# Swapping side chains on an antibody Fv against a bacterial peptidase

The target was a bacterial Peptidase S24/S26A/S26B/S26C domain-containing protein: MLGKSKTYVLRVKGDSMIEDSVQDGDFIIVEEKNTANNGEMVIAMLNENEVTLKRYYREKDKIRLQPANQNLKPIFVQEENVKIQGIVIGLLRKFK

The starting Fv, with its heavy and light variable domains: VH: EVQLVQSGAEVKKPGESLKISCKGSGYTFTKGRIGWVRQMPGKGLEWMGIISPVKDETRYSPSFQGQVTISADKSITTAYLQWSSLKASDTAMYYCARTNEYGSLAYWGQGTLVTVSS VL: DIVMTQTPLSSPVTLGQPASISCRSSQSLDYYNGVNFLSWLQQRPGQPPRLLIYDADTRDSGVPDRFSGSGAGTDFTLKISRVEAEDVGVYYCMQYKDYPLTFGGGTKVEIK

In silico complex, binder last:
């Protein structure tokens, strides 16, 4: 599972990925990367100050950051306004 | 704050060359695309083209392809619009504008009036 | 190219009364799941354009709430709920779904 890339753990806040079974309070295992393939769950920074957890899709000259929550609209941003910080490769959930 | 400051008004003769500038400040220059918009006297807005400074990639409106050159110099955070040979019909106000993160033209320069007459 | 058509060309309005400006595109601006790439710009006399609304209905920062955008697909509307003297100018719609970016022909709002 873990290769030569750096990995780290983050605690999830919010419910934007609830339909992909990622809940508020879960811990995600993140592989540090600055690129993503379509459909990967990513940690992305918007506007140099906003971090978001979404599925990544490349569209024409924009990036679609897709929530897994039917109550939330996708975010479309120019490529230069999004920075991929890592790819989610695992999930840890504590039940106590 | 985001500011776009354009070079001053120009009075030129047909056949002369011209390069006008748009200096950006208050943001990371590679994080915004710079478009150029023409407004002929008493007329509406016309999109001429746009440059992505990070990609060094330029796109032109078909009406302006081959008529002007759009460029940028990241080291001094400046975009340019230039003509190799001006025509009287180039008399207009020229605006530069920067996109927001969603691609809309959100920040505008004060305009550069170009007058081309014999 | 996506052709943008605005109506009316001129909108004389009594101070304090509403104004409504229509913009129609030759192709749908709904890019994906109801996200429409349509902006409204205001150009006051002698000034550069100013962004009012983007994504059809989202006000830019610092834009008064008397300005609202609505519509989807090919039909969009800018409303000014109570026109003030400072609202005099020309209003343009702009699409940014596809290159080249294109503007409507403009609607002049003036006080009668």
């Amino acid at each position: 599972m873990l290769g030569k890339s750096k990995t780290y753990v983050l605690r999830v806040k919010g419910d934007s990925m609830i339909e992909d079974s990622v809940q508020d309070g879960d811990f995600i295992i993140v592989e540090e990367k600055n690129t993503a393939n379509n459909g990967e769950m990513v940690i992305a920074m918007l506007n140099e100050n906003e971090v978001t957890l979404k599925r990544y899709y490349r569209e024409k000259d924009k990036i679609r950051l897709q929530p897994a929550n039917q109550n939330l609209k996708p975010i479309f941003v120019q490529e230069e306004n999004v920075k991929i910080q890592g790819i989610v490769i695992g999930l840890l959930r504590k039940f106590k | 704050e985001v500011q776009l400051v354009q070079s001053g008004a120009e009075v030129k003769k047909p056949g002369e060359s011209l390069k006008i500038s748009c200096k950006g400040s208050g943001y990371t220059f590679t994080k915004g695309r710079i478009g150029w918009v023409r407004q002929m006297p008493g007329k509406g807005l016309e999109w001429m083209g746009i440059i992505s400074p990070v990609k060094d990639e330029t796109r032109y409106s078909p009406s302006f392809q081959g008529q002007v050159t759009i460029s940028a110099d990241k080291s001094i955070t400046t975009a340019y619009l230039q003509w190799s040979s001006l025509k009287a019909s180039d008399t207009a106000m020229y605006y530069c504008a920067r996109t927001n993160e969603y691609g809309s033209l959100a920040y505008w320069g004060q305009g550069t009036l170009v007058t081309v007459s014999s | 190219d996506i052709v943008m058509t605005q109506t009316p060309l001129s909108s004389p309005v009594t101070l304090g009364q509403p104004a409504s400006i229509s913009c129609r595109s030759s192709q749908s601006l709904d890019y994906y799941n109801g996200v429409n790439f349509l902006s409204w710009l205001q150009q006051r006399p002698g000034q550069p354009p100013r962004l009012l609304i983007y994504d059809a209905d989202t006000r830019d920062s610092g834009v008064p709430d008397r300005f609202s955008g609505s519509g989807a697909g090919t039909d969009f509307t800018l409303k000014i709920s109570r026109v003030e003297a400072e609202d005099v100018g020309v209003y343009y719609c702009m699409q940014y779904k596809d290159y080249p970016l294109t503007f409507g022909g403009g609607t002049k709002v003036e006080i009668k």

The site ran from Lys73 and Pro74 along a strand carrying Phe76 and Val77, through Gln78, into a short helix of Glu79, Glu80 and Asn81. It also took in Leu46 to Glu50 and the charged stretch from Glu59 to Arg64. Binder residues are labelled heavy or light and numbered sequentially along each chain; unlabelled residues are the target's.

The structures and binding outcomes here were a model's predictions, not measurements. Each variant was built on and compared with the best design so far, called the reference.

## The heavy chain around Gln78 and Glu80

The first variant was heavy Arg33Val, in CDR-H1. The arginine formed salt bridges with Asp61 and Glu80, hydrogen bonded to the Asp61 backbone and lay against Gln78 and Glu80. The model's output was severely impaired binding. No reliable pose emerged, but a short, neutral valine presumably could not bridge those acids.

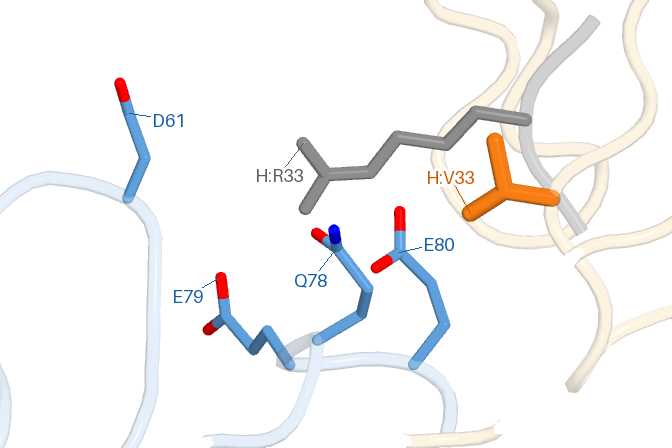
Heavy Arg33Val near Asp61, Gln78, Glu79 and Glu80, with the old side chain gray, the new one orange and target residues blue. Each close-up shows one of several predicted models, with close polar atoms joined by dashes; a bond that most other predictions lack is treated as absent in the text.

Heavy Arg33Lys put a different cation in place of that bridging arginine. Against the reference, predicted affinity stayed near baseline. Lysine kept the Glu80 salt bridge and hydrogen bonded to Gln78, though it lost Asp61, and heavy Ser52 let go of Glu80. A long, positive side chain reaching Glu80 seemed sufficient.

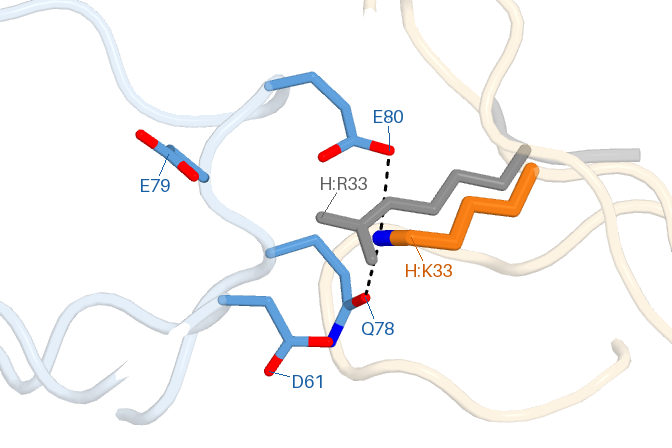
Heavy Arg33Lys near Asp61, Gln78, Glu79 and Glu80.

Heavy Asn100His changed a CDR-H3 residue whose backbone hydrogen bonded to Gln78. Honestly, the prediction looked like a wash. Histidine only grazed Gln78, suggesting that little depended on asparagine itself.

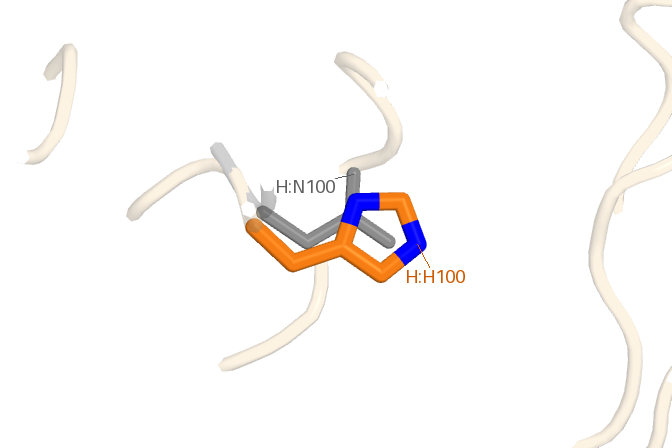
Heavy Asn100His, with no target residue close enough to draw.

Heavy Arg33Asn + heavy Glu101Arg replaced both the bridging arginine and a CDR-H3 glutamate that touched Asn47 and Asn81 and paired backbones with Gln78. In the model, this rendered the binder far less sticky. There was no trustworthy pose to inspect. Losing the charge at heavy 33 could explain it, as with valine, but neither swap was tested alone.

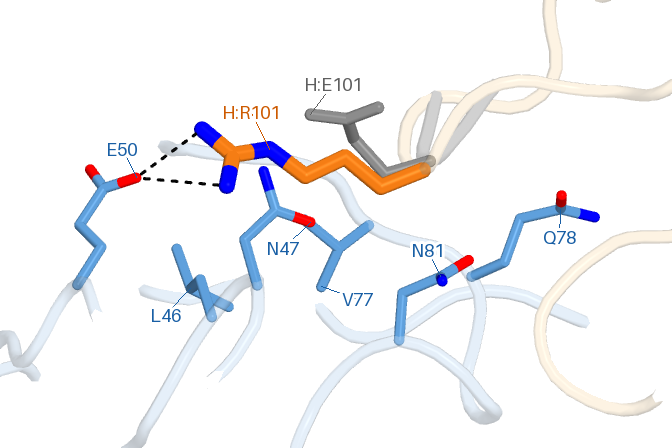
Heavy Glu101Arg near Leu46, Asn47, Val77, Gln78 and Asn81.

Heavy Thr99Ile + light Tyr99Gln altered two CDR3 hydrogen bonders: threonine bonded to Gln78, and tyrosine to Asp61. The model returned impaired binding. Neither replacement held a steady contact, and heavy Arg33 lost its packing against Gln78 and Glu80. Isoleucine's lack of a hydroxyl was a plausible cause, though the pairing left the blame uncertain.

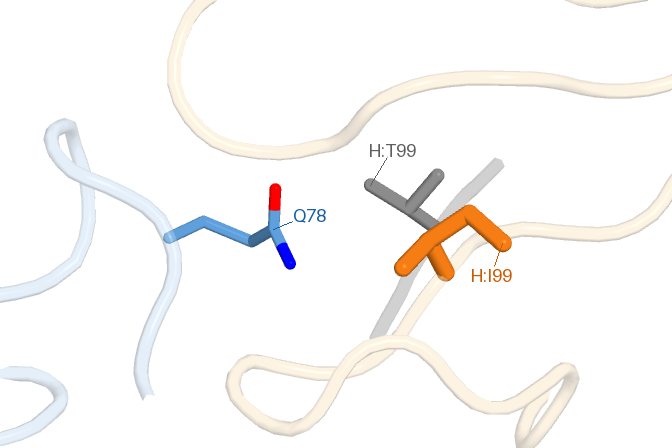
Heavy Thr99Ile beside Gln78.

## CDR-H1 and CDR-H2 along the helix

Heavy Lys31Leu, still on the starting design, replaced a lysine that rested against Glu48 and hydrogen bonded to the Glu80 backbone and, through its own backbone, to Asn81. Relative to the reference, the swap raised predicted affinity, and it was carried forward. Leucine nestled against Asn47 and Glu48, while heavy Thr28, heavy Lys55 and heavy Glu101 gained packing on Glu48, Glu79 and Val77 respectively. A closer overall fit may have outweighed the lost hydrogen bonds.

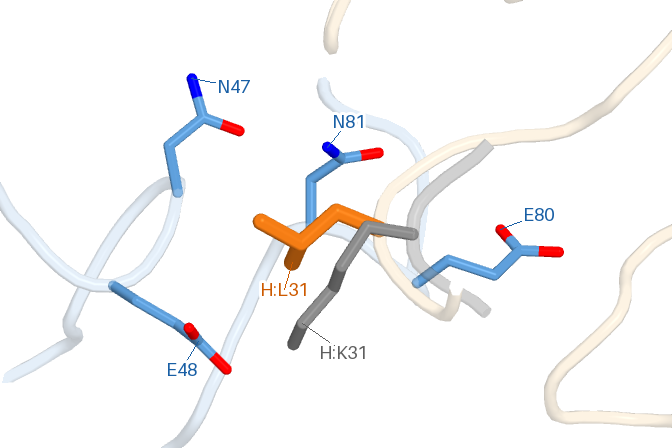
Heavy Lys31Leu near Asn47, Glu48, Glu80 and Asn81.

Heavy Val54Tyr + light Asp60Asn changed a CDR-H2 valine touching Glu80 and a CDR-L2 aspartate with no stable contact. This one looked like an improvement in the model, and both swaps joined the reference. Tyrosine covered Glu79 as well as Glu80, heavy Leu31 gained a backbone hydrogen bond to Asn81, and light Asn60 stayed unengaged. Broader coverage of the helix might have helped, but the two effects were not separated.

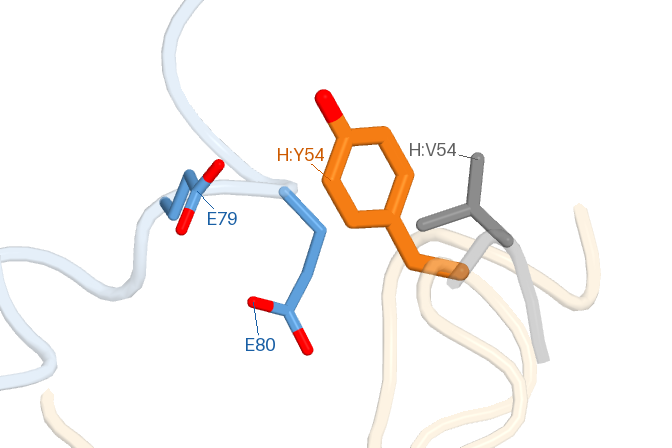
Heavy Val54Tyr beside Glu79 and Glu80.

## The Phe76 strand and the Asn47 loop

Light Tyr31Asn + light Phe37Ser removed two CDR-L1 rings from Phe76; the tyrosine also hydrogen bonded to Glu59, and the phenylalanine touched Lys62. As modelled, the binder was about as sticky as before. Asparagine still met Phe76, serine only brushed Lys62, and light Tyr32 slipped off Pro74 and Phe76. The contacts did not explain why such losses cost so little.

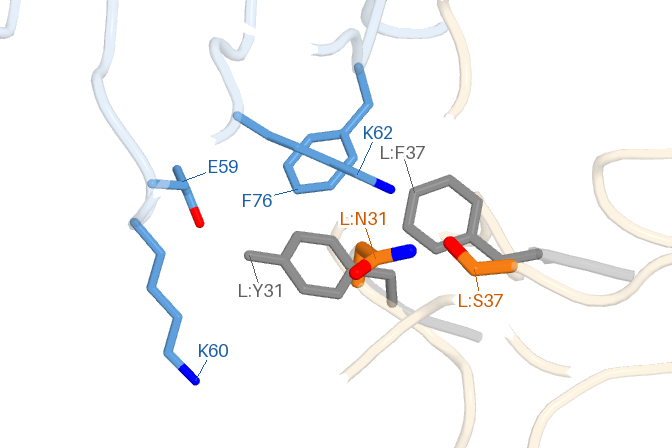
Light Tyr31Asn + light Phe37Ser near Glu59, Lys60, Lys62 and Phe76.

Heavy Leu31Tyr + heavy Glu101Asp enlarged the leucine lying on Asn47 and Glu48 and shortened the glutamate touching Asn47, Val77 and Asn81. The computed result was weaker binding. Tyrosine leaned on Lys83 instead, aspartate lost Val77 despite a new hydrogen bond to Asn81, and heavy Thr28 lost its bond to Glu48. Poorer packing at either position could have been responsible.

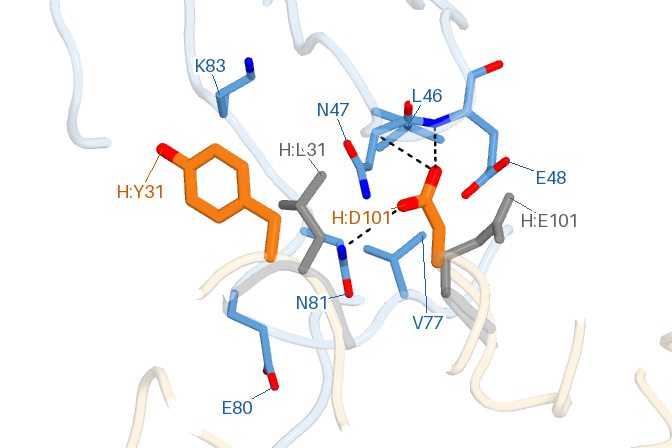
Heavy Leu31Tyr + heavy Glu101Asp near Asn47, Glu48, Val77, Asn81 and Lys83.

## Gln78 and the neighbouring acids

Heavy Thr99Leu changed only the threonine that hydrogen bonded to Gln78. With the reference as baseline, it lowered predicted affinity. Leucine scarcely reached Gln78, and the bond from heavy Ser52 to Glu80 disappeared. Together with the isoleucine variant, this suggested a position suited to a small polar group rather than a larger hydrocarbon.

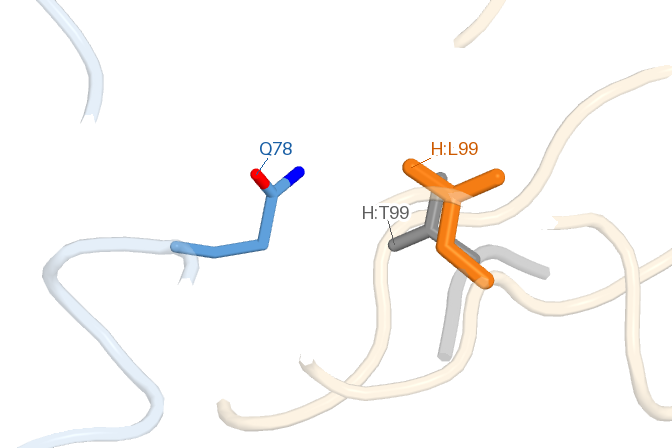
Heavy Thr99Leu beside Gln78.

Light Tyr99Val replaced a CDR-L3 tyrosine that by then only skimmed Asp61. Frankly, the prediction looked like a tie. Valine made no lasting contact, but there was probably little left to lose.

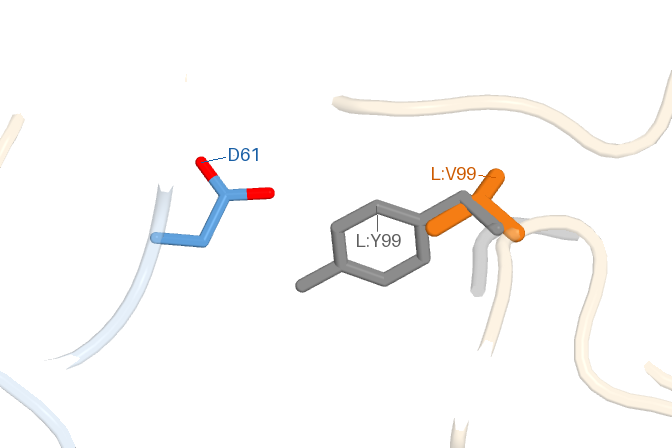
Light Tyr99Val beside Asp61.

Heavy Tyr54Lys exchanged the ring lying across Glu79 and Glu80 for a flexible cation. The modelled binder came out neither clearly stickier nor less sticky. Lysine touched Glu80 without a salt bridge, and heavy Arg33 regained its bond to the Asp61 backbone. A ring was apparently not required, and extra charge brought no evident gain.

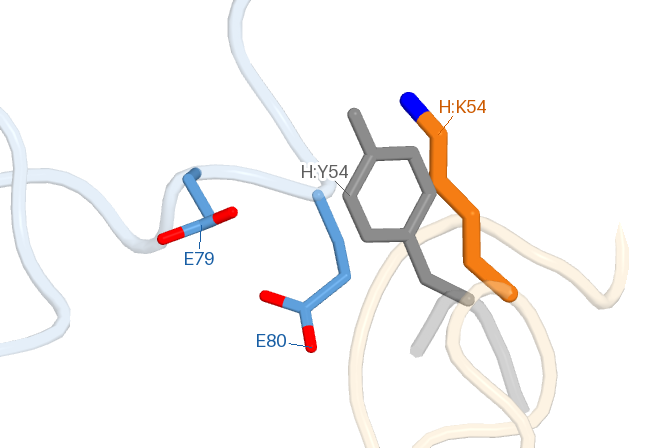
Heavy Tyr54Lys beside Glu79 and Glu80.

## The light chain near Lys73 and Pro74

Light Asp57Met changed a CDR-L2 aspartate in glancing contact with Lys73. The model reported essentially unaltered binding. Methionine found no steady partner and light Val35 lost Lys73, suggesting that this edge contributed little.

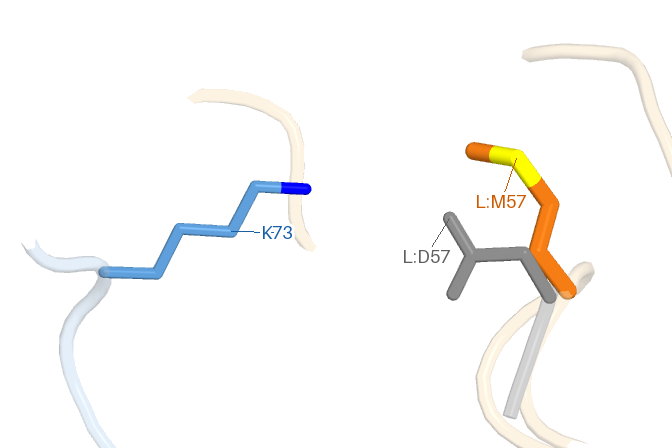
Light Asp57Met beside Lys73.

Light Tyr32Val shrank a CDR-L1 residue resting on Arg64, Pro74 and Phe76. Expected affinity held near the reference level. Valine kept none of those contacts, so this patch again seemed to matter less than its size implied.

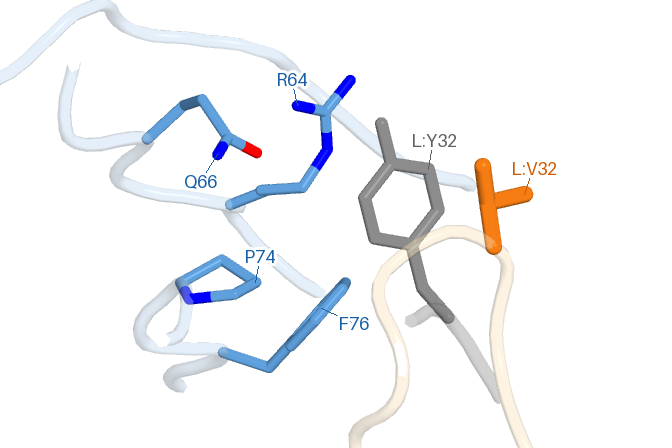
Light Tyr32Val near Arg64, Gln66, Pro74 and Phe76.

## The heavy chain against Leu46 to Glu48

Heavy Glu101Met replaced the glutamate that hydrogen bonded to Asn47 and sat against Asn47, Val77 and Asn81. Honestly, it looked like a step forward in the prediction, and it became the reference. Methionine gave up that side-chain bond but kept the packing and the backbone pairing with Gln78, and also reached Leu46. A long, uncharged chain probably suited Leu46 and Val77 better than a carboxylate, which is costly to strip of water.

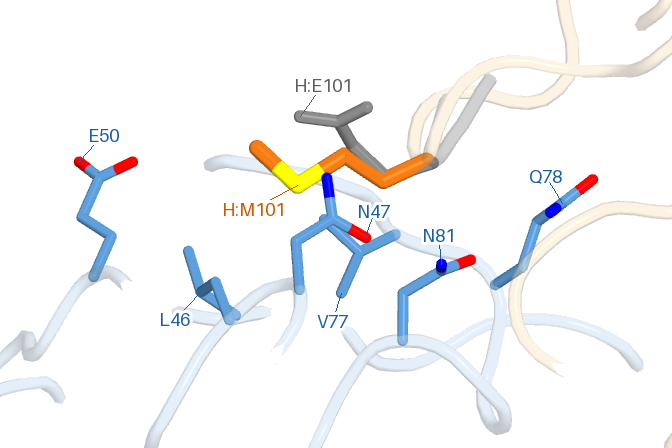
Heavy Glu101Met near Leu46, Asn47, Val77, Gln78 and Asn81.

Heavy Thr28His altered a CDR-H1 threonine hydrogen bonded to Glu48. It left the binder about equally sticky in the model. Histidine made the equivalent bond, although heavy Leu31 lost Asn47, so either donor seemed to serve.

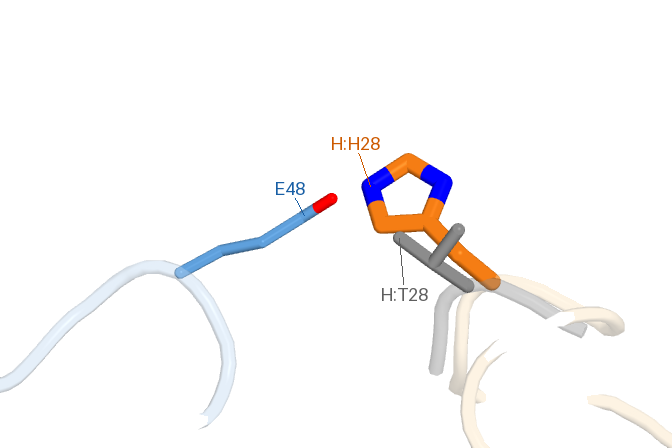
Heavy Thr28His beside Glu48.

## Around Lys62

Heavy Gly103Arg + light Asp57Glu changed a CDR-H3 glycine just touching Gln78 and the aspartate grazing Lys73. The model's output was sharply impaired binding. Arginine pressed against Gln78 and Lys62, bringing two positive charges together, and heavy Ser52 and heavy Leu31 lost Glu80 and Asn47 respectively. Light Glu57 had no steady contact. Repulsion and crowding by arginine seemed the likelier cause, though it was never tested alone.

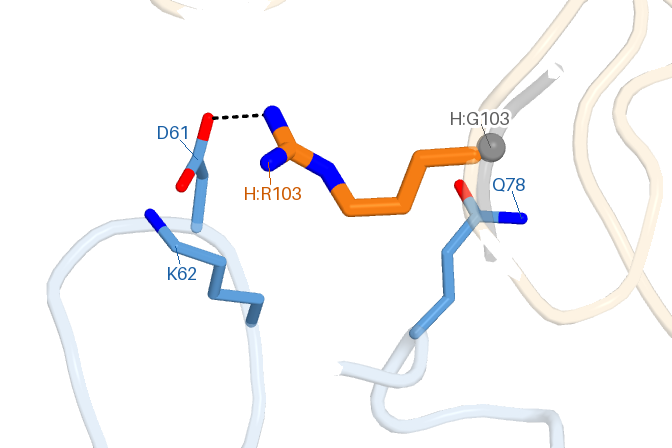
Heavy Gly103Arg near Asp61, Lys62 and Gln78.

Light Phe37Met replaced the CDR-L1 ring that lay against Lys62 and Phe76. Compared with the reference, predicted affinity was about level. Methionine touched both residues, apparently standing in for the ring's nonpolar surface.

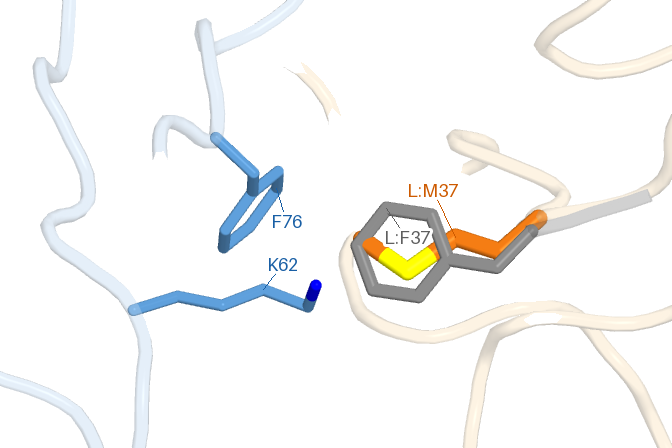
Light Phe37Met beside Lys62 and Phe76.

## The interface as a whole

The best design carried heavy Lys31Leu + heavy Val54Tyr + heavy Glu101Met + light Asp60Asn. Its predicted binding was far better than the start's, with moderate confidence in the modelled interface.

Its sequence: VH: EVQLVQSGAEVKKPGESLKISCKGSGYTFTLGRIGWVRQMPGKGLEWMGIISPYKDETRYSPSFQGQVTISADKSITTAYLQWSSLKASDTAMYYCARTNMYGSLAYWGQGTLVTVSS VL: DIVMTQTPLSSPVTLGQPASISCRSSQSLDYYNGVNFLSWLQQRPGQPPRLLIYDADTRNSGVPDRFSGSGAGTDFTLKISRVEAEDVGVYYCMQYKDYPLTFGGGTKVEIK

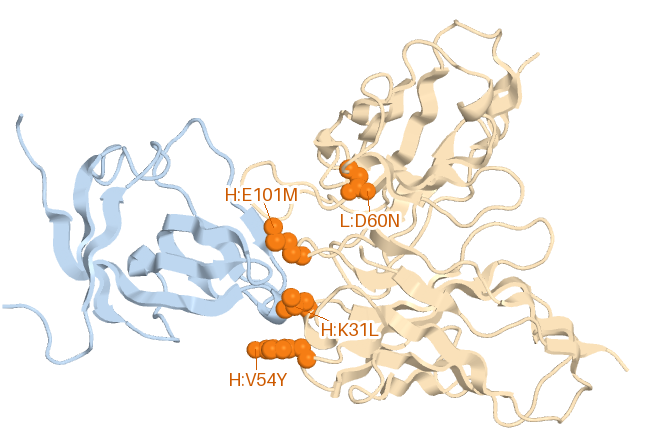
The final complex, with the target pale blue, the binder pale orange and side chains differing from the start as orange spheres.

The predictions favored a heavy-chain grip on Val77 through Asn81. That meant a long cation at heavy 33 for Glu80, a small hydrogen bonder at heavy 99 for Gln78, leucine at heavy 31 against Asn47 and Glu48, and methionine at heavy 101 reaching Leu46 and Val77. Heavy 54 accepted tyrosine or lysine. Heavy Ser52 and heavy Lys55 also engaged the helix acids, but were never varied. The light chain around Phe76 tolerated smaller residues, though those variants were never combined.

The predictions argued against short, neutral residues at heavy 33 and larger hydrophobes at heavy 99. Less certainly, because the evidence came from paired swaps, they also disfavored a bulky cation at heavy 103 beside Lys62, and tyrosine at heavy 31 together with aspartate at heavy 101.